# Fitting an antibody Fv to a small secreted fungal protein

A proline in a short helical turn marked the middle of this site, on a small secreted protein from leotiomyceta. The binder was an antibody Fv, numbered here sequentially along each chain.

Target sequence: MRFFTTTVAIMAGLSASGSAFVIHTYSDEKCEKAVQKDVNIWDSSCADWIDGFKSFKIKTWGGKHQKAYFFAQGGCSSLPGAIDSGYVDSSTHDYKLGECNSYGDTSVNAVNSLAG

Starting Fv: VH: DVQLQESGPSLVKPSQTLSLTCSVTGDSEPGLPISWIRKFPGNRLEYMGYVVSDDYIYYNPSLKSRISITRDTSKNQYYLDLNSVTTEDTATYYCANLNLEYWGQGTLVTVSA VL: DIVLTQSPATLSVTPGNSVSLSCRASQSVGTVLHWYQQKSHESPRLLIKYATTLDSGIPSRFRGRGRGTRFRLSINSVETEDFGMYFCQQSYSDPLTFGGGTKLEIK

That proline, target P80, initially touched heavy-chain Y50, L98 and N99 and light-chain L96. Nearby, CDR-L3 hydrogen-bonded to target S77 and S78, while CDR-H2 reached the target's C-terminus. All structures and effects on binding described here were computed, and none was measured.

## 1. Heavy-chain Y50T + L98G

Our model estimated that heavy-chain Y50T + L98G diminished binding. Both original side chains had rested against target L79 and P80, and the mutant could not be placed reliably. Stripping so much hydrophobic surface probably left the turn poorly covered.

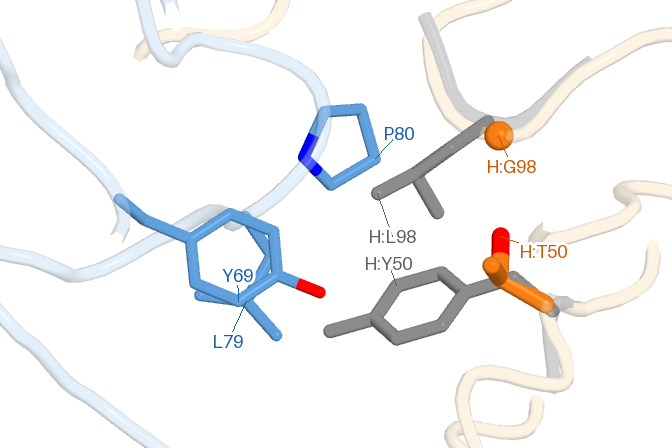
Heavy-chain Y50T + L98G overlaid on the earlier pose near target Y69, L79 and P80, with old side chains gray, new ones orange and target residues blue. These views use one predicted model apiece and draw its polar contacts as dashes; some don't hold up in repeat predictions, and the text doesn't count them.

## 2. Light-chain Y92F + S93G

With light-chain Y92F + S93G, the predicted verdict was essentially no change. In CDR-L3, F92 kept the tyrosine's packing against target Q73 and its backbone hydrogen bond to target S77, while position 93 still only grazed the surface. Neither lost hydroxyl seemed important, and the starting design was retained.

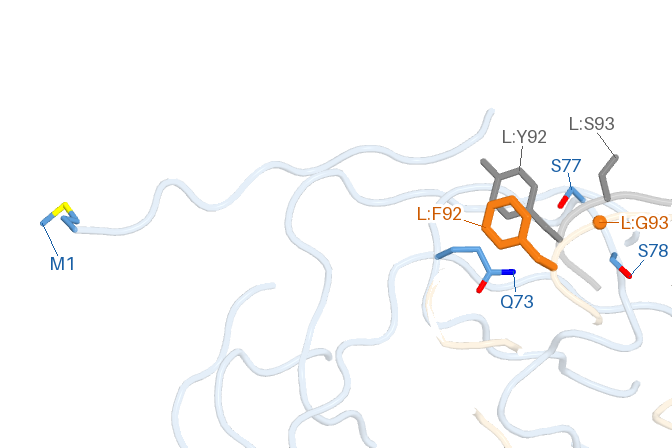
Light-chain Y92F + S93G beside target Q73, S77 and S78.

## 3. Heavy-chain L98F + light-chain S91A + S93L

The modeled interaction with the heavy-chain L98F + light-chain S91A + S93L mutant suffered. Heavy-chain L98 had covered target L79 and P80, light-chain S91 had bonded to target S78 through its backbone, and light-chain S93 was peripheral. A rigid phenyl ring may have crowded the turn, but no dependable pose emerged to support that idea.

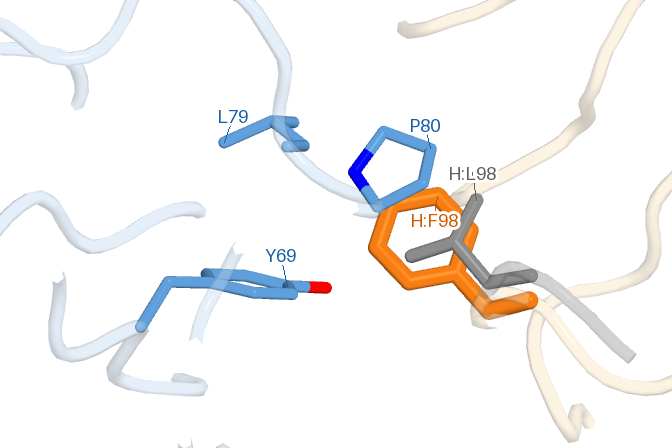
Heavy-chain L98F near target Y69, L79 and P80.

## 4. Heavy-chain Y50M + light-chain S93Q

When heavy-chain Y50M + light-chain S93Q went into the binder, predicted affinity fell sharply. The new pose was uncertain. Heavy-chain Y50 had lain against target L79 and P80, whereas light-chain S93 hardly met the target, so the missing ring was the likelier cause. Aromatic faces generally pack well against proline.

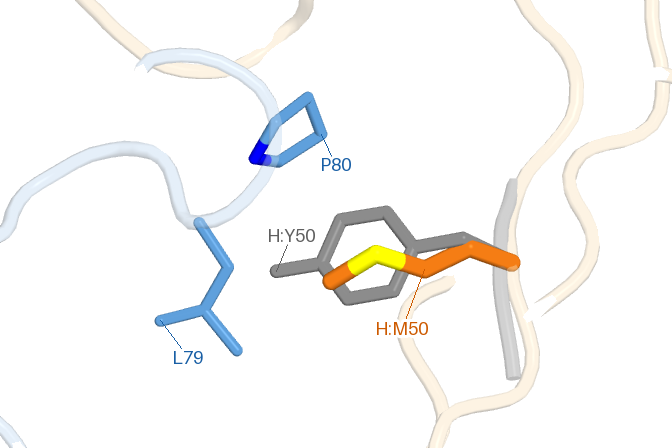
Heavy-chain Y50M overlaid on the earlier pose beside target L79 and P80.

## 5. Heavy-chain P33R + light-chain D94Y

Heavy-chain P33R + light-chain D94Y was estimated to weaken binding greatly. The CDR-H1 proline had skimmed target K67 and Y69, and the CDR-L3 aspartate had hydrogen-bonded to target S78. Arginine could have brought positive charge near the lysine, and tyrosine may have been too bulky, but the model gave no trustworthy arrangement.

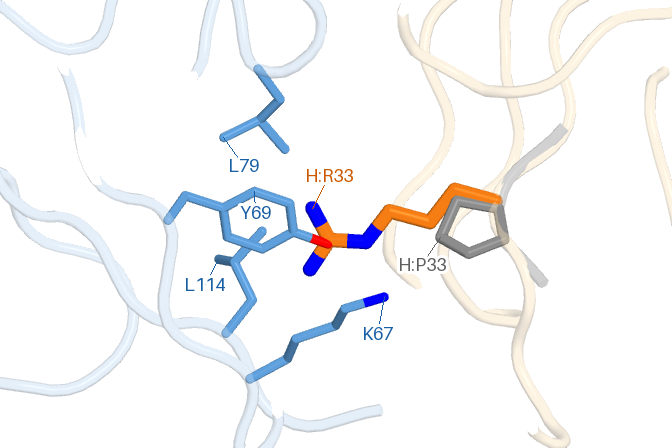
Heavy-chain P33R overlaid on the earlier pose near target K67, Y69, L79 and L114.

## 6. Light-chain S91L + D94L

For light-chain S91L + D94L, the computed verdict was improvement over the starting design. L91 preserved the backbone hydrogen bond to target S78 and added packing against target P80. Light-chain L94 gave up the aspartate's hydrogen bond but stayed against target S78, and the backbone bond from light-chain Y92 moved from target S77 to Q73.

More nonpolar cover, with one less charge to desolvate, plausibly outweighed the lost bond. This became the best design so far.

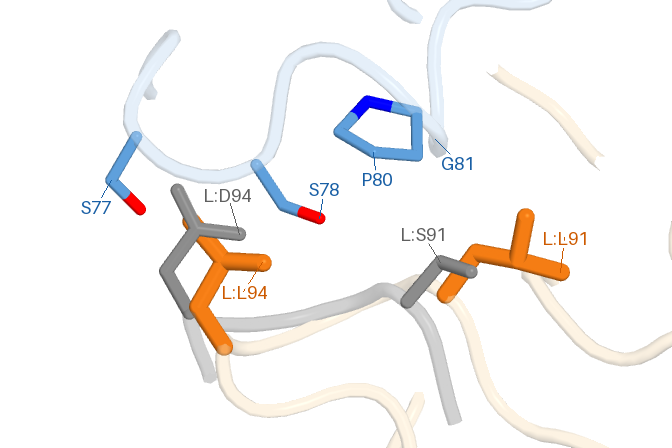
Light-chain S91L + D94L around target S77, S78, P80 and G81.

## 7. Heavy-chain S53N + light-chain V32K + Y50L

With heavy-chain S53N + light-chain V32K + Y50L added, the predicted interaction suffered badly. Light-chain V32 had touched target Q73 and G81, and light-chain Y50 had engaged target A82 and I83, while heavy-chain S53 now only brushed the target's C-terminus. Burying a lysine in the valine's place may have been costly, although the complex was too uncertain to assign blame.

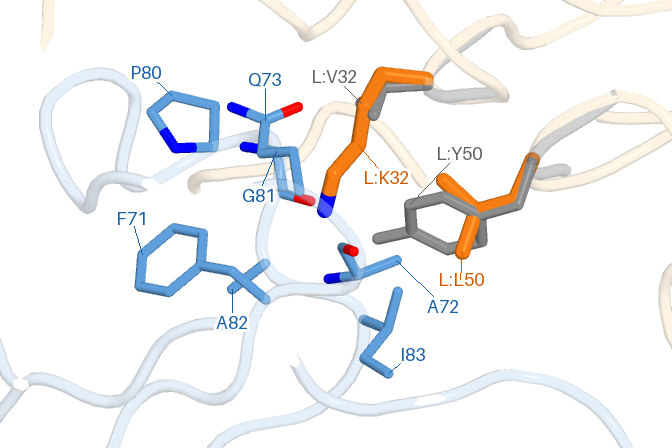
Light-chain V32K + Y50L overlaid on the earlier pose near target Q73, G81, A82 and I83.

## 8. Heavy-chain S53N + N99L

When heavy-chain S53N + N99L was introduced, expected affinity rose. In CDR-H2, N53 turned a glancing contact into a hydrogen bond to the backbone of target A115. In CDR-H3, L99 kept contact with target P80 and extended to D84.

Either gain could have offset the loss of heavy-chain Y56's packing against target L79 and light-chain Y50's bond to target A82. Both substitutions were carried forward.

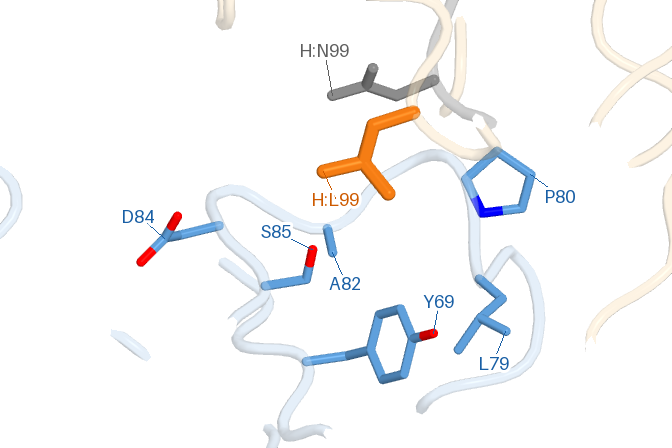
Heavy-chain N99L among target Y69, P80, A82 and D84.

## 9. Heavy-chain L98V + light-chain L96P

Our model estimated that heavy-chain L98V + light-chain L96P boosted binding further. The shorter valine drew back from target Y69, L79 and P80, while the new proline stayed against target P80. Meanwhile heavy-chain V52 gained contact with target G116, and light-chain L94 with target P80. Smaller central side chains may have let the surrounding loops settle closer. This became the best design so far.

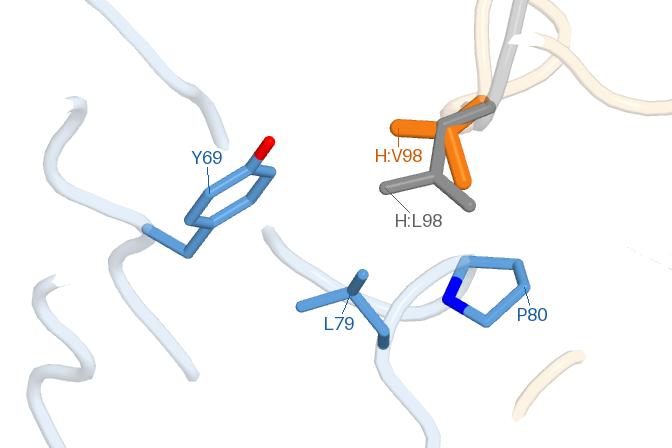
Heavy-chain L98V facing target Y69, L79 and P80.

## 10. Light-chain L91S + Y92T

For light-chain L91S + Y92T, the prediction was about the same binding. The restored serine lost contact with target G81 but kept the backbone bond to S78 and the packing against P80. Threonine gave up the tyrosine's bond and packing at target Q73, while heavy-chain V98 gained contact with target L79. The two large side chains appeared dispensable, but the mutant was not adopted.

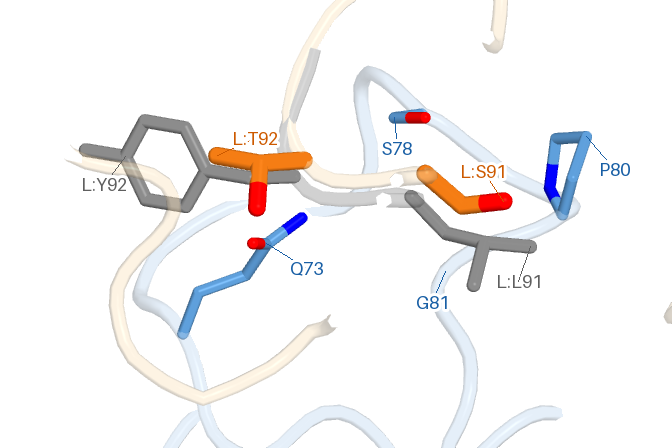
Light-chain L91S + Y92T beside target Q73, S78, P80 and G81.

## 11. Heavy-chain L32P + E101Y + light-chain Y92R

The computed interaction with the heavy-chain L32P + E101Y + light-chain Y92R mutant deteriorated markedly. The arginine stayed against target Q73 without the backbone bond. Heavy-chain Y101 made a new hydrogen bond to the backbone of target I83, and heavy-chain P30 reached target H65.

However, heavy-chain E29 lost its bond to target T92, and heavy-chain P33 and V52 left target G116. Proline at heavy-chain 32, itself scarcely in contact, may have reshaped CDR-H1.

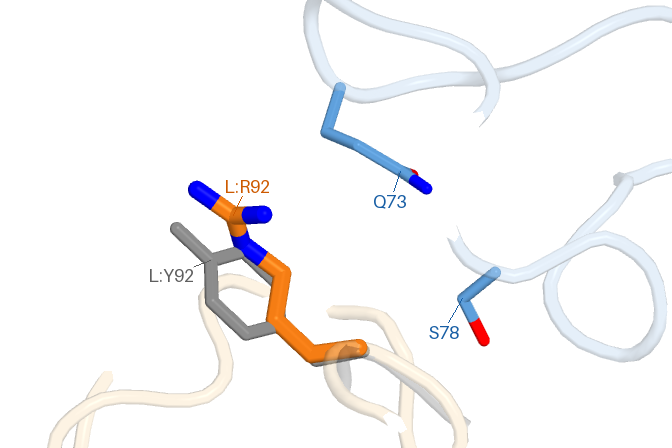
Light-chain Y92R near target Q73 and S78.

## 12. Heavy-chain N53R + light-chain S93D

With heavy-chain N53R + light-chain S93D in place, modeled affinity dropped steeply. The arginine kept the bond to target A115 and added one to S44, while the aspartate remained marginal. Heavy-chain E29 lost its hold on target T92, though it also escaped the like charge of target D89. These contacts did not readily explain so large a drop.

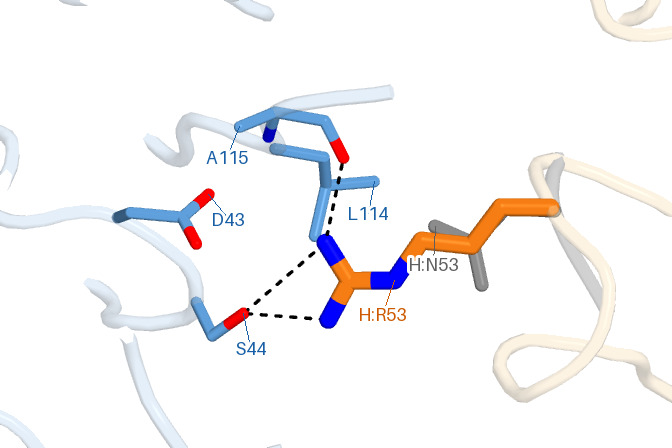
Heavy-chain N53R with target D43, S44, L114 and A115.

## 13. Heavy-chain V52D + light-chain Y92I

Heavy-chain V52D + light-chain Y92I was estimated to reduce binding severely. The aspartate stayed against target L114 but lost G116, and the isoleucine touched target Q73 without the backbone bond. Heavy-chain N53 gained hydrogen bonds, yet heavy-chain E29 lost its bond to target T92 and its packing against H65. A carboxylate pressed against leucine was a plausible liability.

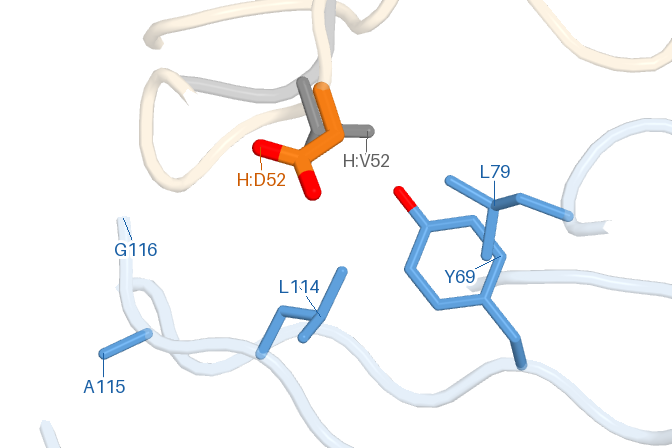
Heavy-chain V52D near target Y69, L79, L114 and G116.

## 14. Light-chain Y50V + L91S + Y92T

For light-chain Y50V + L91S + Y92T, the predicted verdict was improvement over mutant 9. The last two substitutions had been neutral in mutant 10, so Y50V made the difference in this background. The CDR-L2 tyrosine had spread across target A72 and G81 to I83, bonding to the backbone there, whereas valine touched only I83.

Elsewhere, heavy-chain V98 met target L79, and heavy-chain framework R71 bonded to the backbone of target G116 as heavy-chain P33 and V52 released it. Removing the ring may have let the whole Fv seat differently. All three substitutions were kept.

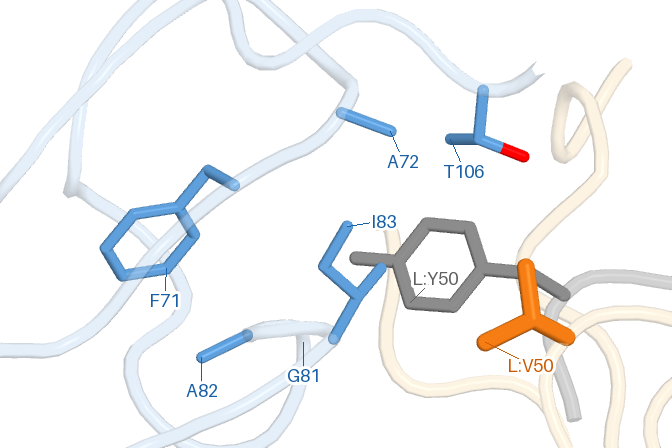
Light-chain Y50V beside target A72, G81, A82 and I83.

## 15. Heavy-chain L99M + light-chain S91R + P96V

The modeled interaction with the heavy-chain L99M + light-chain S91R + P96V mutant suffered greatly. Methionine spread onto target P80 and I83, and arginine traded the bond to target S78 for backbone bonds along P80 to A82. Valine, however, nearly lost target P80, and heavy-chain E29 and N53 lost their bonds to target T92 and A115. Extra central bulk may have pried the heavy-chain edge away.

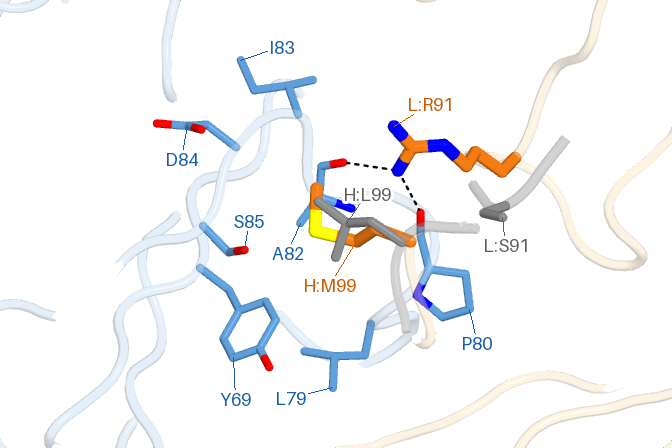
Heavy-chain L99M + light-chain S91R around target Y69, P80, A82, I83 and D84.

## What this target wants from a binder

Mutant 14 was the best overall, with a confidently modeled interface and far better predicted binding than the start. It carried heavy-chain S53N + L98V + N99L and light-chain Y50V + Y92T + D94L + L96P, with light-chain 91 back at serine.

Final Fv: VH: DVQLQESGPSLVKPSQTLSLTCSVTGDSEPGLPISWIRKFPGNRLEYMGYVVNDDYIYYNPSLKSRISITRDTSKNQYYLDLNSVTTEDTATYYCANVLLEYWGQGTLVTVSA VL: DIVLTQSPATLSVTPGNSVSLSCRASQSVGTVLHWYQQKSHESPRLLIKVATTLDSGIPSRFRGRGRGTRFRLSINSVETEDFGMYFCQQSTSLPPTFGGGTKLEIK

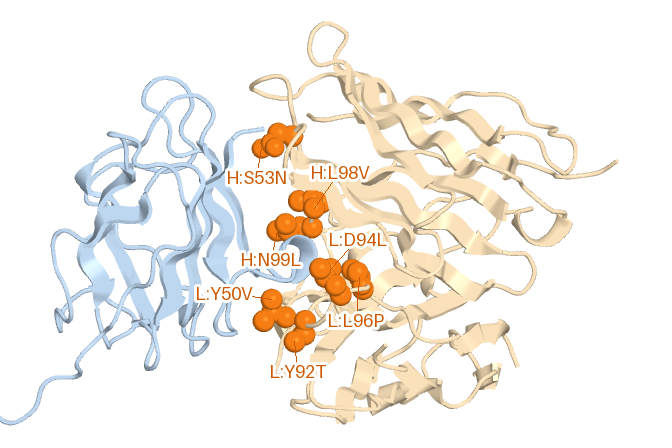
The final complex, with the target pale blue, the binder pale orange and side chains that differ from the start as orange spheres.

The predictions favored a compact, mostly nonpolar cradle around target L79 and P80, built from aromatic heavy-chain Y50, small heavy-chain V98 and light-chain P96. Light-chain 91 bonded to target S78 through its backbone as either serine or leucine. Aliphatic side chains suited the flanks: light-chain L94 against target S78, light-chain V32 and V50 against G81 and I83, and heavy-chain L99 against Y69, A82 and D84.

At the edge, the favored designs kept heavy-chain V52 and Y56 against target L114, with hydrogen bonds from heavy-chain N53 to target A115 and heavy-chain E29 to target T92. Every mutant seen to lose that last bond was predicted to bind far worse.

Because substitutions came in groups, the warnings remained tentative. The predictions argued against removing the heavy-chain Y50 ring, putting glycine or phenylalanine at heavy-chain 98, or adding charge at heavy-chain 52 or light-chain 32 and 91. They favored a center that fitted while the edges stayed engaged, even at the price of fewer local contacts.